Side-chain replacements in a minibinder against a Bacillaceae RNase H domain

The target, an RNase H type-1 domain-containing protein from Bacillaceae: MLEVYTDAATKGNPGPSAIAIVWKKDKQQEVMTEAIGTYSNHEAEFYAVERALQLSIEYYPHEILSFRSDSKVVVDTIEKNYTGNAQFQPYLARITQLADAVPYFFIKWIPEKQNGQADKLARQTLKDM

The starting binder, 89 residues long: QIHLSELGEAGIHRTVARLAPEHFPPLRAALPDHSNDELSELAIRAVGWKLGKAAAEQGVSAEVREMVDKALDEEYPIFRAKVRREYGQ

In silico complex, binder last:
């Protein structure tokens, strides 16, 4: 099972944003960071998951994916496959479609203190903008 | 085809109980280092994904969505106990 940690950092709400993705399996890890332009806090977190799914399909097409996010809004929305928020609906639709391309997609919430690597990478990327 | 709004609470529970065992063998084969308790949780979460997607596609009421969530929560410990009896912990 491939563990996928995502986080985003945003200056302002909305504001300049960056994401980080960390893939972990069997004591190995890979990292991606990206400056993504202007997003609200929640939208940047959704985008981090969407982008991580895209890259996971490209790099790890046969892995069972276990996503971790410290955003309860993102995790609850994706787990229920539902949002009443028009701003989140396009992200949910794309994430759901991407998830159909992998054998199993799992996501769970984790506390911020357990997402420190992704958080640090996203904040550093935002600072380097 | 799963028509969530037509099943009622008991029908949704039976659906979760029917689908969870279908996910256990492929998850166990793919994840040989996971405990049977861990695999039972993943099987229930896979059912949750399938039902959540069906609920969105069918445009079910908030009440039906709550029935699905409740069924998943209540059926998980029952399924885990079944797996423990059949396969151990």
């Amino acid at each position: 099972m491939l563990e996928v940690y995502t986080d985003a950092a945003t200056k302002g709400n909305p504001g300049p944003s960056a994401i980080a993705i960390v893939w972990k399996k069997d004591k190995q890890q890979e990292v991606m960071t990206e400056a993504i332009g202007t997003y609200s806090n929640h939208e940047a977190e959704f985008y981090a998951v969407e982008r991580a799914l895209q890259l996971s399909i490209e790099y790890y097409p046969h892995e069972i994916l276990s996503f971790r996010s410290d955003s309860k809004v993102v995790v609850d929305t994706i787990e229920k496959n539902y949002t009443g928020n028009a701003q989140f609906q396009p992200y949910l639709a794309r994430i759901t479609q991407l998830a159909d391309a992998v054998p199993y997609f799992f996501i769970k919430w984790i506390p911020e203190k357990q997402n420190g690597q992704a958080d640090k990478l996203a904040r550093q990327t935002l600072k380097d903008m | 085809q799963i028509h969530l709004s037509e099943l009622g609470e008991a029908g949704i529970h039976r659906t979760v109980a029917r689908l969870a065992p279908e996910h256990f063998p492929p998850l166990r084969a793919a994840l040989p280092d996971h405990s049977n308790d861990e695999l039972s949780e993943l099987a229930i979460r896979a059912v949750g994904w399938k039902l959540g997607k069906a609920a969105a596609e069918q445009g079910v009421s908030a009440e039906v969505r709550e029935m699905v969530d409740k069924a998943l929560d209540e059926e998980y410990p029952i399924f885990r106990a079944k797996v423990r009896r059949e396969y151990g912990q």

The site has a hydrophobic side, including the target's strand residues Y104, F105 and F106, and a more polar side around K80, N81 and D100. The binder meets it with its three helices and a loop. All structures and binding outcomes here are computed predictions rather than measurements. Replacements are at binder positions, and each step is compared with the parent sequence, meaning the best design so far.

Step 1 makes L31->K and L42->A, and the binder shows a large predicted loss of affinity. In the parent, L31 in the loop rests against the target's M1 and I64, and L42 in helix 2 against F106. The variant has no reliable pose, but adding charge and removing bulk plausibly both disrupt this greasy patch.

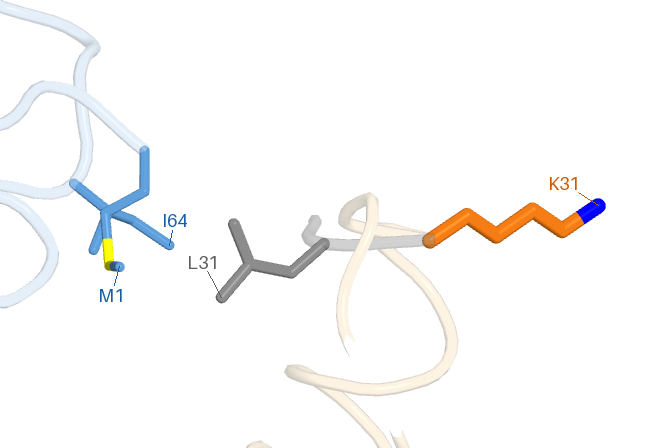
L31->K overlaid on the parent's pose near target M1 and I64, with the old side chain gray, the new one orange and target residues blue. Each close-up shows one of several predicted models, with close polar atoms joined by dashes; the text counts only contacts that most of the models share.

Once step 2 introduces E22->Q and Y87->H, the modelled interaction stays about the same. These positions, in helices 1 and 3, make no lasting target contact before or after.

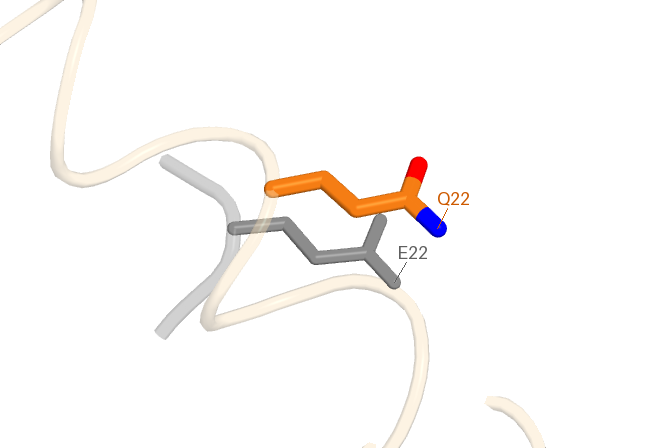
E22->Q, with no target residue close enough to draw.

With H34->F and G52->F in step 3, the complex is predicted to be much tighter. In the loop, H34 only grazes the target's M1, whereas F34 settles against it. In helix 2, G52 hardly reaches K80 and N81, whereas F52 lies against K80. Both rings probably bury more nonpolar surface, though their shares cannot be separated. Binder R65 loses its hydrogen bond to the K80 backbone, but this variant becomes the parent.

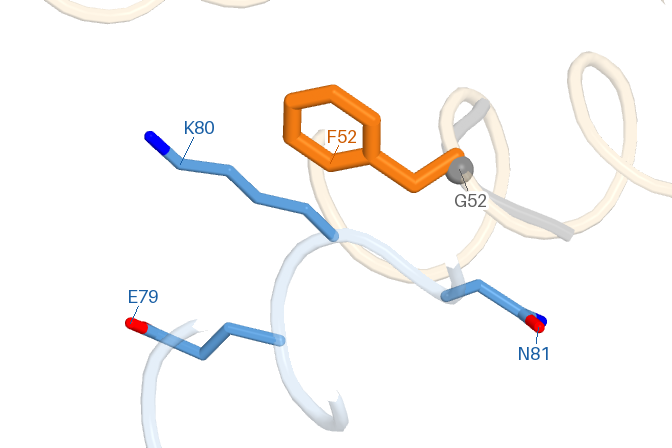
G52->F beside target E79, K80 and N81.

For R45->I with F52->M in step 4, the predicted outcome is a loss. I45, in helix 2, still touches the target's F106 but lacks arginine's hydrogen bond to the I107 backbone. M52 still meets K80, and R65 regains its bond. The β-branched isoleucine or the missing ring could be responsible.

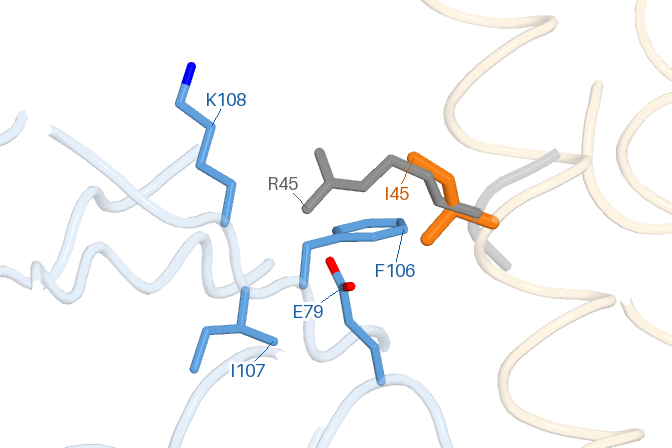
R45->I among target E79, F106, I107 and K108.

In step 5, P25->A and A56->S likely make a tighter binder. Position 25 in helix 1 has no persistent target contact either way, although removing proline may steady the helix. In helix 2, A56 simply touches the target's N81, while serine hydrogen bonds to both its backbone and side chain. Binder A46 also reaches F106, and R65 recovers its bond to K80. Both replacements join the parent.

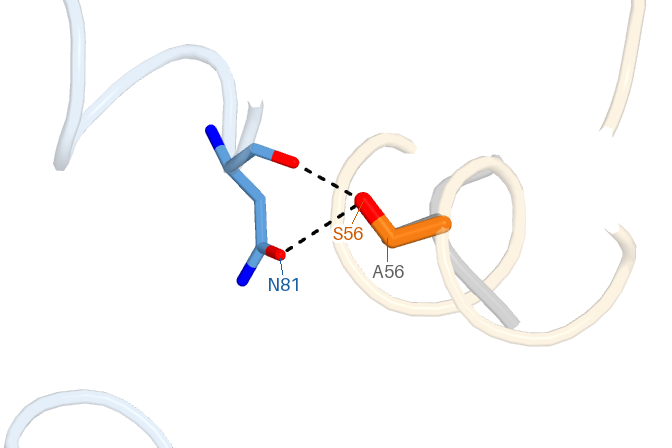
A56->S next to target N81.

The step 6 variant, F52->M with K53->F, should bind far less tightly. Binder K53, in helix 2, lies against the target's T96 and forms a salt bridge with D100. Phenylalanine keeps only the T96 contact, while M52 stays on K80. Since F52->M costs less in step 4, the lost charge pair is the main suspect.

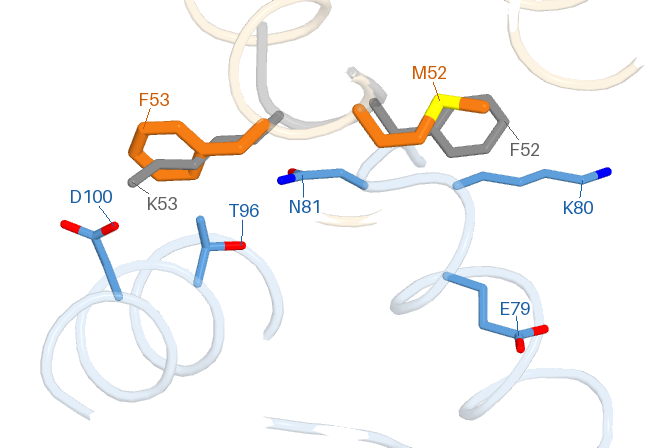
K53->F and F52->M with target E79, K80, N81, T96 and D100.

Carrying K53->L and D69->H in step 7, the binder shows a steep drop in predicted affinity. Its pose is uncertain, but the replacements remove the charges behind the parent's salt bridges, from K53 to the target's D100 and from D69 in helix 3 to the target's K80.

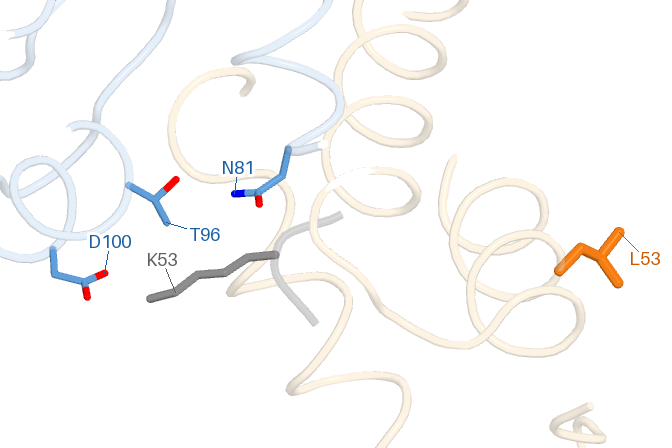
K53->L overlaid on the parent's pose near target N81, T96 and D100.

Once L27->Y and L42->Q go in at step 8, the computed interaction weakens sharply, leaving no dependable pose. Binder L27, in helix 1, normally fits against the target's Y104 and F106, with L42 also on F106. Tyrosine may be too bulky here and glutamine too polar.

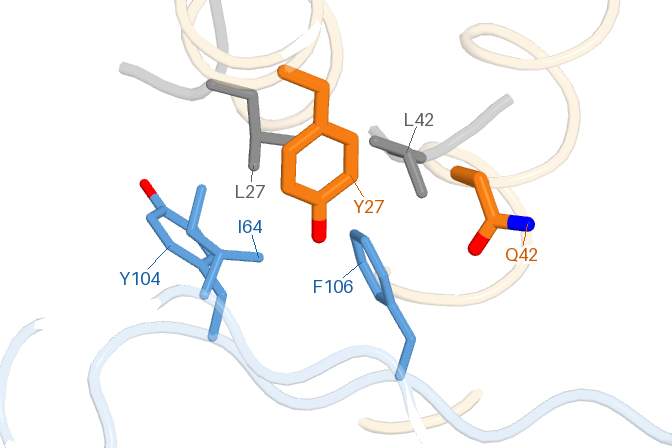
L27->Y and L42->Q near target I64, Y104 and F106.

With R45->E and W49->Y in step 9, the complex is likely about as tight as the parent's. E45 keeps the contact with the target's F106 without bonding to I107, so that bond looks dispensable. In helix 2, W49 spans the target's I78, A99 and F105, while tyrosine retains only F105, which apparently suffices in this pairing.

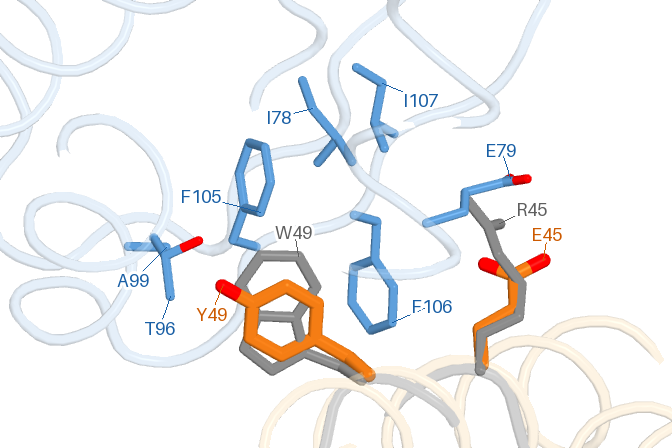
W49->Y and R45->E with target I78, E79, T96, A99, F105, F106 and I107.

The predicted outcome of step 10, R45->K and K53->R, is essentially no change. K45 stays on the target's F106 and trades the I107 bond for a salt bridge with E79. R53 preserves both the T96 contact and the D100 salt bridge, suggesting that either positive residue serves there.

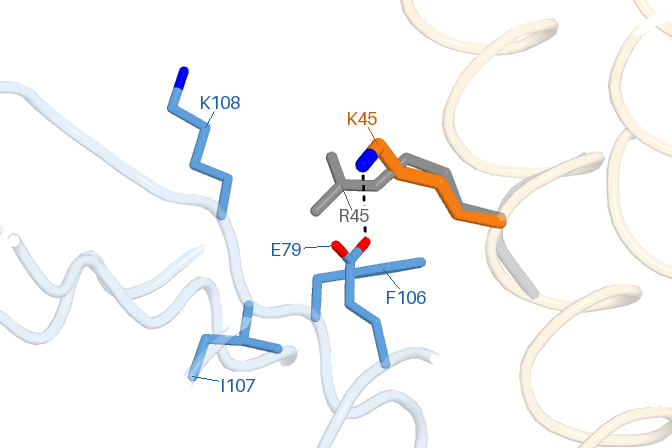
R45->K among target E79, F106, I107 and K108.

In step 11, L27->V and S56->F likely make a much looser binder. No trustworthy pose emerges. Valine may be too short to cover the target's Y104 and F106, and phenylalanine cannot supply serine's hydrogen bonds to N81.

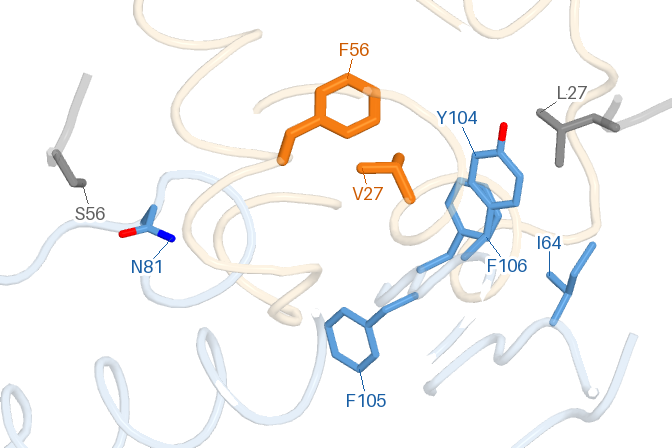
L27->V and S56->F overlaid on the parent's pose near target I64, N81, Y104, F105 and F106.

The step 12 variant, R14->E with F52->Y, should bind about as well as the parent. Position 14 in helix 1 has no regular target contact with either charge. Y52 keeps a ring against the target's K80 and adds a hydrogen bond to it, while binder R65 gains one to the N81 backbone. The contacts do not explain why these bring no benefit.

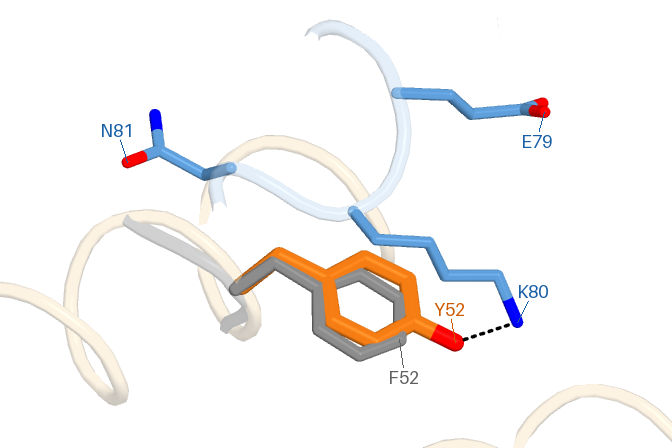
F52->Y beside target E79, K80 and N81.

With L31->D and A46->G in step 13, the binder shows a major loss of predicted affinity. D31 touches the target's M1 and bonds to its backbone but abandons I64. In helix 2, A46 sits against Y104 and F106, whereas glycine only brushes F106. Binder H23 and R45 lose their bonds to Y104 and I107, although R45 pairs with E79. Thinner hydrophobic packing is a reasonable explanation.

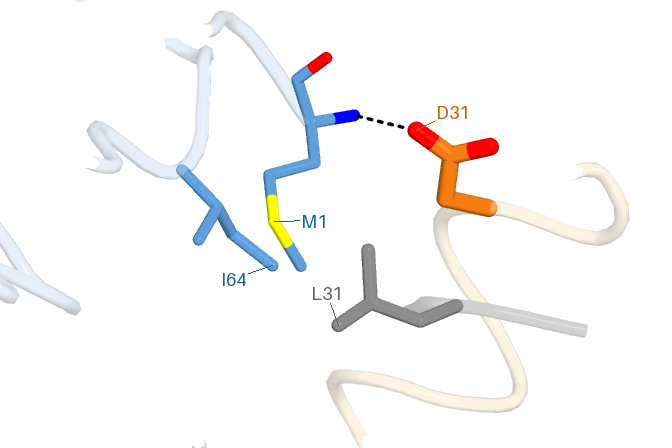
L31->D near target M1 and I64.

Once step 14 introduces L27->M and L42->M, the modelled interaction weakens greatly. Both methionines reach the same aromatic target residues as the leucines, and binder R45 pairs with E79. However, binder H23 lets go of Y104 and A46 of F106, which suggests that shape matters here as well as hydrophobicity.

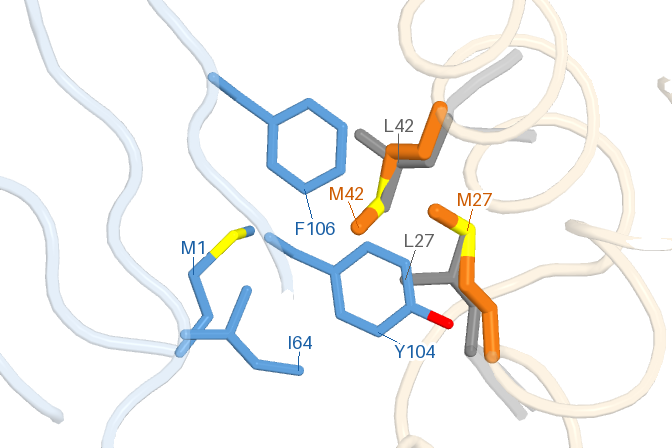
L27->M and L42->M with target M1, I64, Y104 and F106.

With K53->S and S56->L in step 15, the complex is likely far looser. S53 only skims the target's N81, T96 and D100, with no salt bridge, and L56 gives up the N81 hydrogen bonds to lean on T96. Binder W49 also reaches T96, but the added packing seems a poor substitute for the polar pairings.

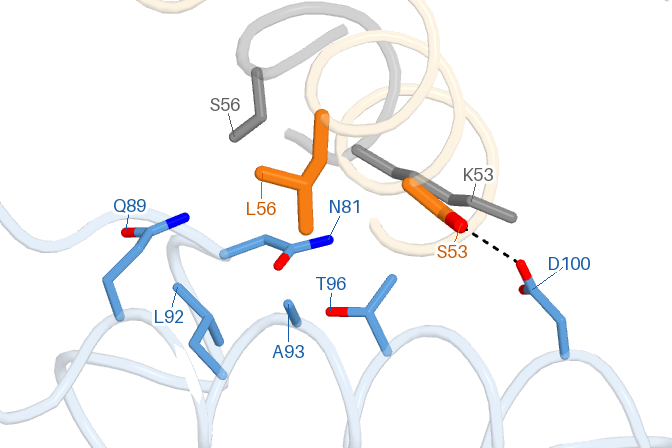
K53->S and S56->L among target N81, Q89, L92, A93, T96 and D100.

For S56->T and R65->E in step 16, the predicted outcome is a heavy loss. Threonine bonds to the target's N81 through the backbone only. R65, in helix 3, bonds to the K80 backbone and lies against Y82, while the shorter glutamate holds no contact and cannot donate that bond. Either replacement could account for the drop.

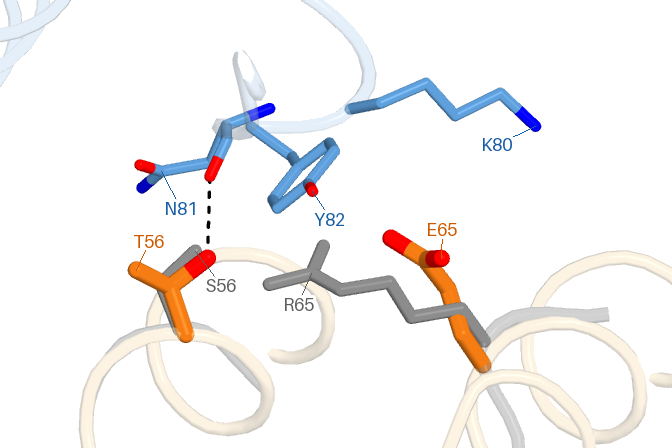
R65->E and S56->T near target K80, N81 and Y82.

In step 17, L31->P and L42->M likely make a far weaker binder, with no well-defined pose. Proline may distort the loop that meets the target's M1 and I64, and methionine again displaces the leucine facing F106.

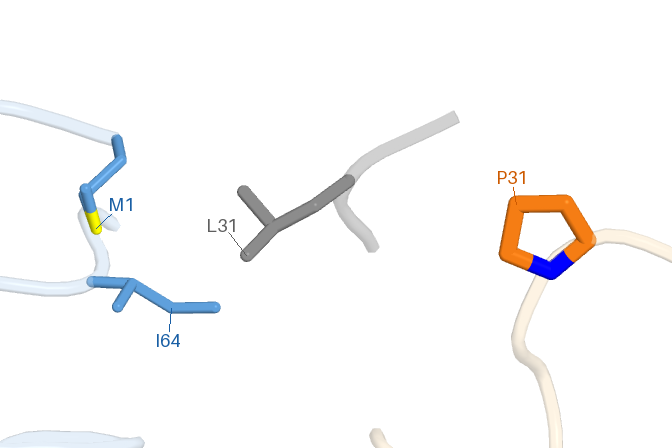
L31->P overlaid on the parent's pose near target M1 and I64.

The step 18 variant, F34->W with K53->M, should bind much less tightly. W34 still rests on the target's M1, and M53 keeps T96 but loses D100. Methionine resembles lysine without the charge, which again implicates the salt bridge, though the bulkier tryptophan may contribute.

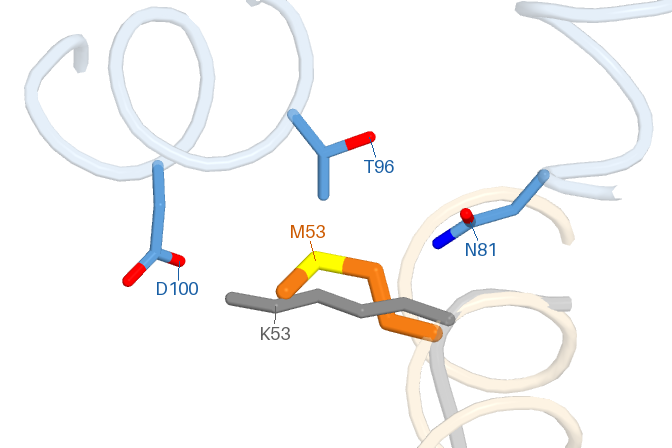
K53->M near target N81, T96 and D100.

Carrying L42->V and W49->L in step 19, the binder shows a large fall in predicted affinity, and its placement is unresolved. Both side chains shrink, possibly leaving gaps at the target's F106 and over I78, A99 and F105.

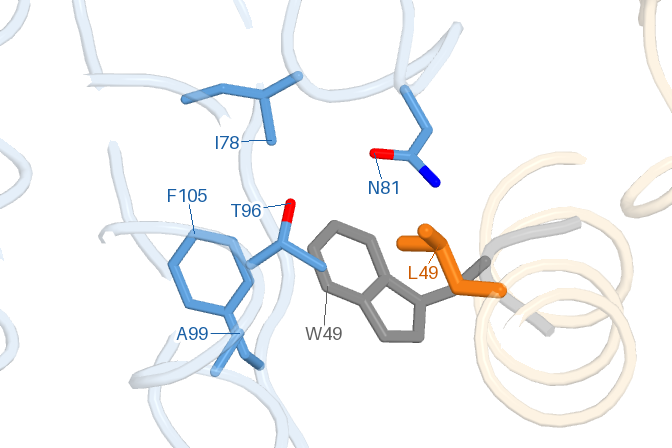
W49->L overlaid with target I78, N81, T96, A99 and F105.

The best design is the step 5 sequence, carrying P25->A, H34->F, G52->F and A56->S. It has a confidently modelled interface and is predicted to bind far better than the start: QIHLSELGEAGIHRTVARLAPEHFAPLRAALPDFSNDELSELAIRAVGWKLFKAASEQGVSAEVREMVDKALDEEYPIFRAKVRREYGQ

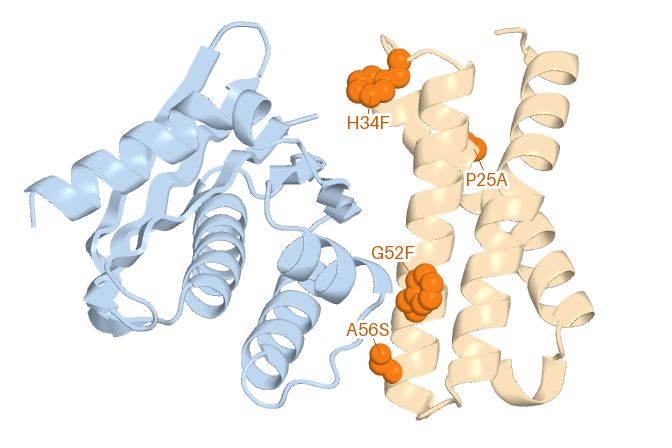
The final complex, target pale blue and binder pale orange, with side chains that differ from the start as orange spheres.

Since replacements come in pairs, the lessons for single positions are inferences. On the hydrophobic side, the predictions favor binder leucines at 27, 31 and 42 and alanine at 46, covering the target's M1, I64, Y104 and F106, with H23 bonded to Y104 and F34 against M1. They favor aromatic rings at binder 49, over F105, and at 52, against K80. On the polar side, they favor lysine or arginine at binder 53 for D100, serine at 56 for N81, and keeping R65 and D69 around K80. Binder 45 tolerates long side chains of either charge, and the replacements tried at 14, 22 and 87 matter little. They disfavor removing the charge at 53, enlarging S56, or swapping those leucines, even for other hydrophobic residues.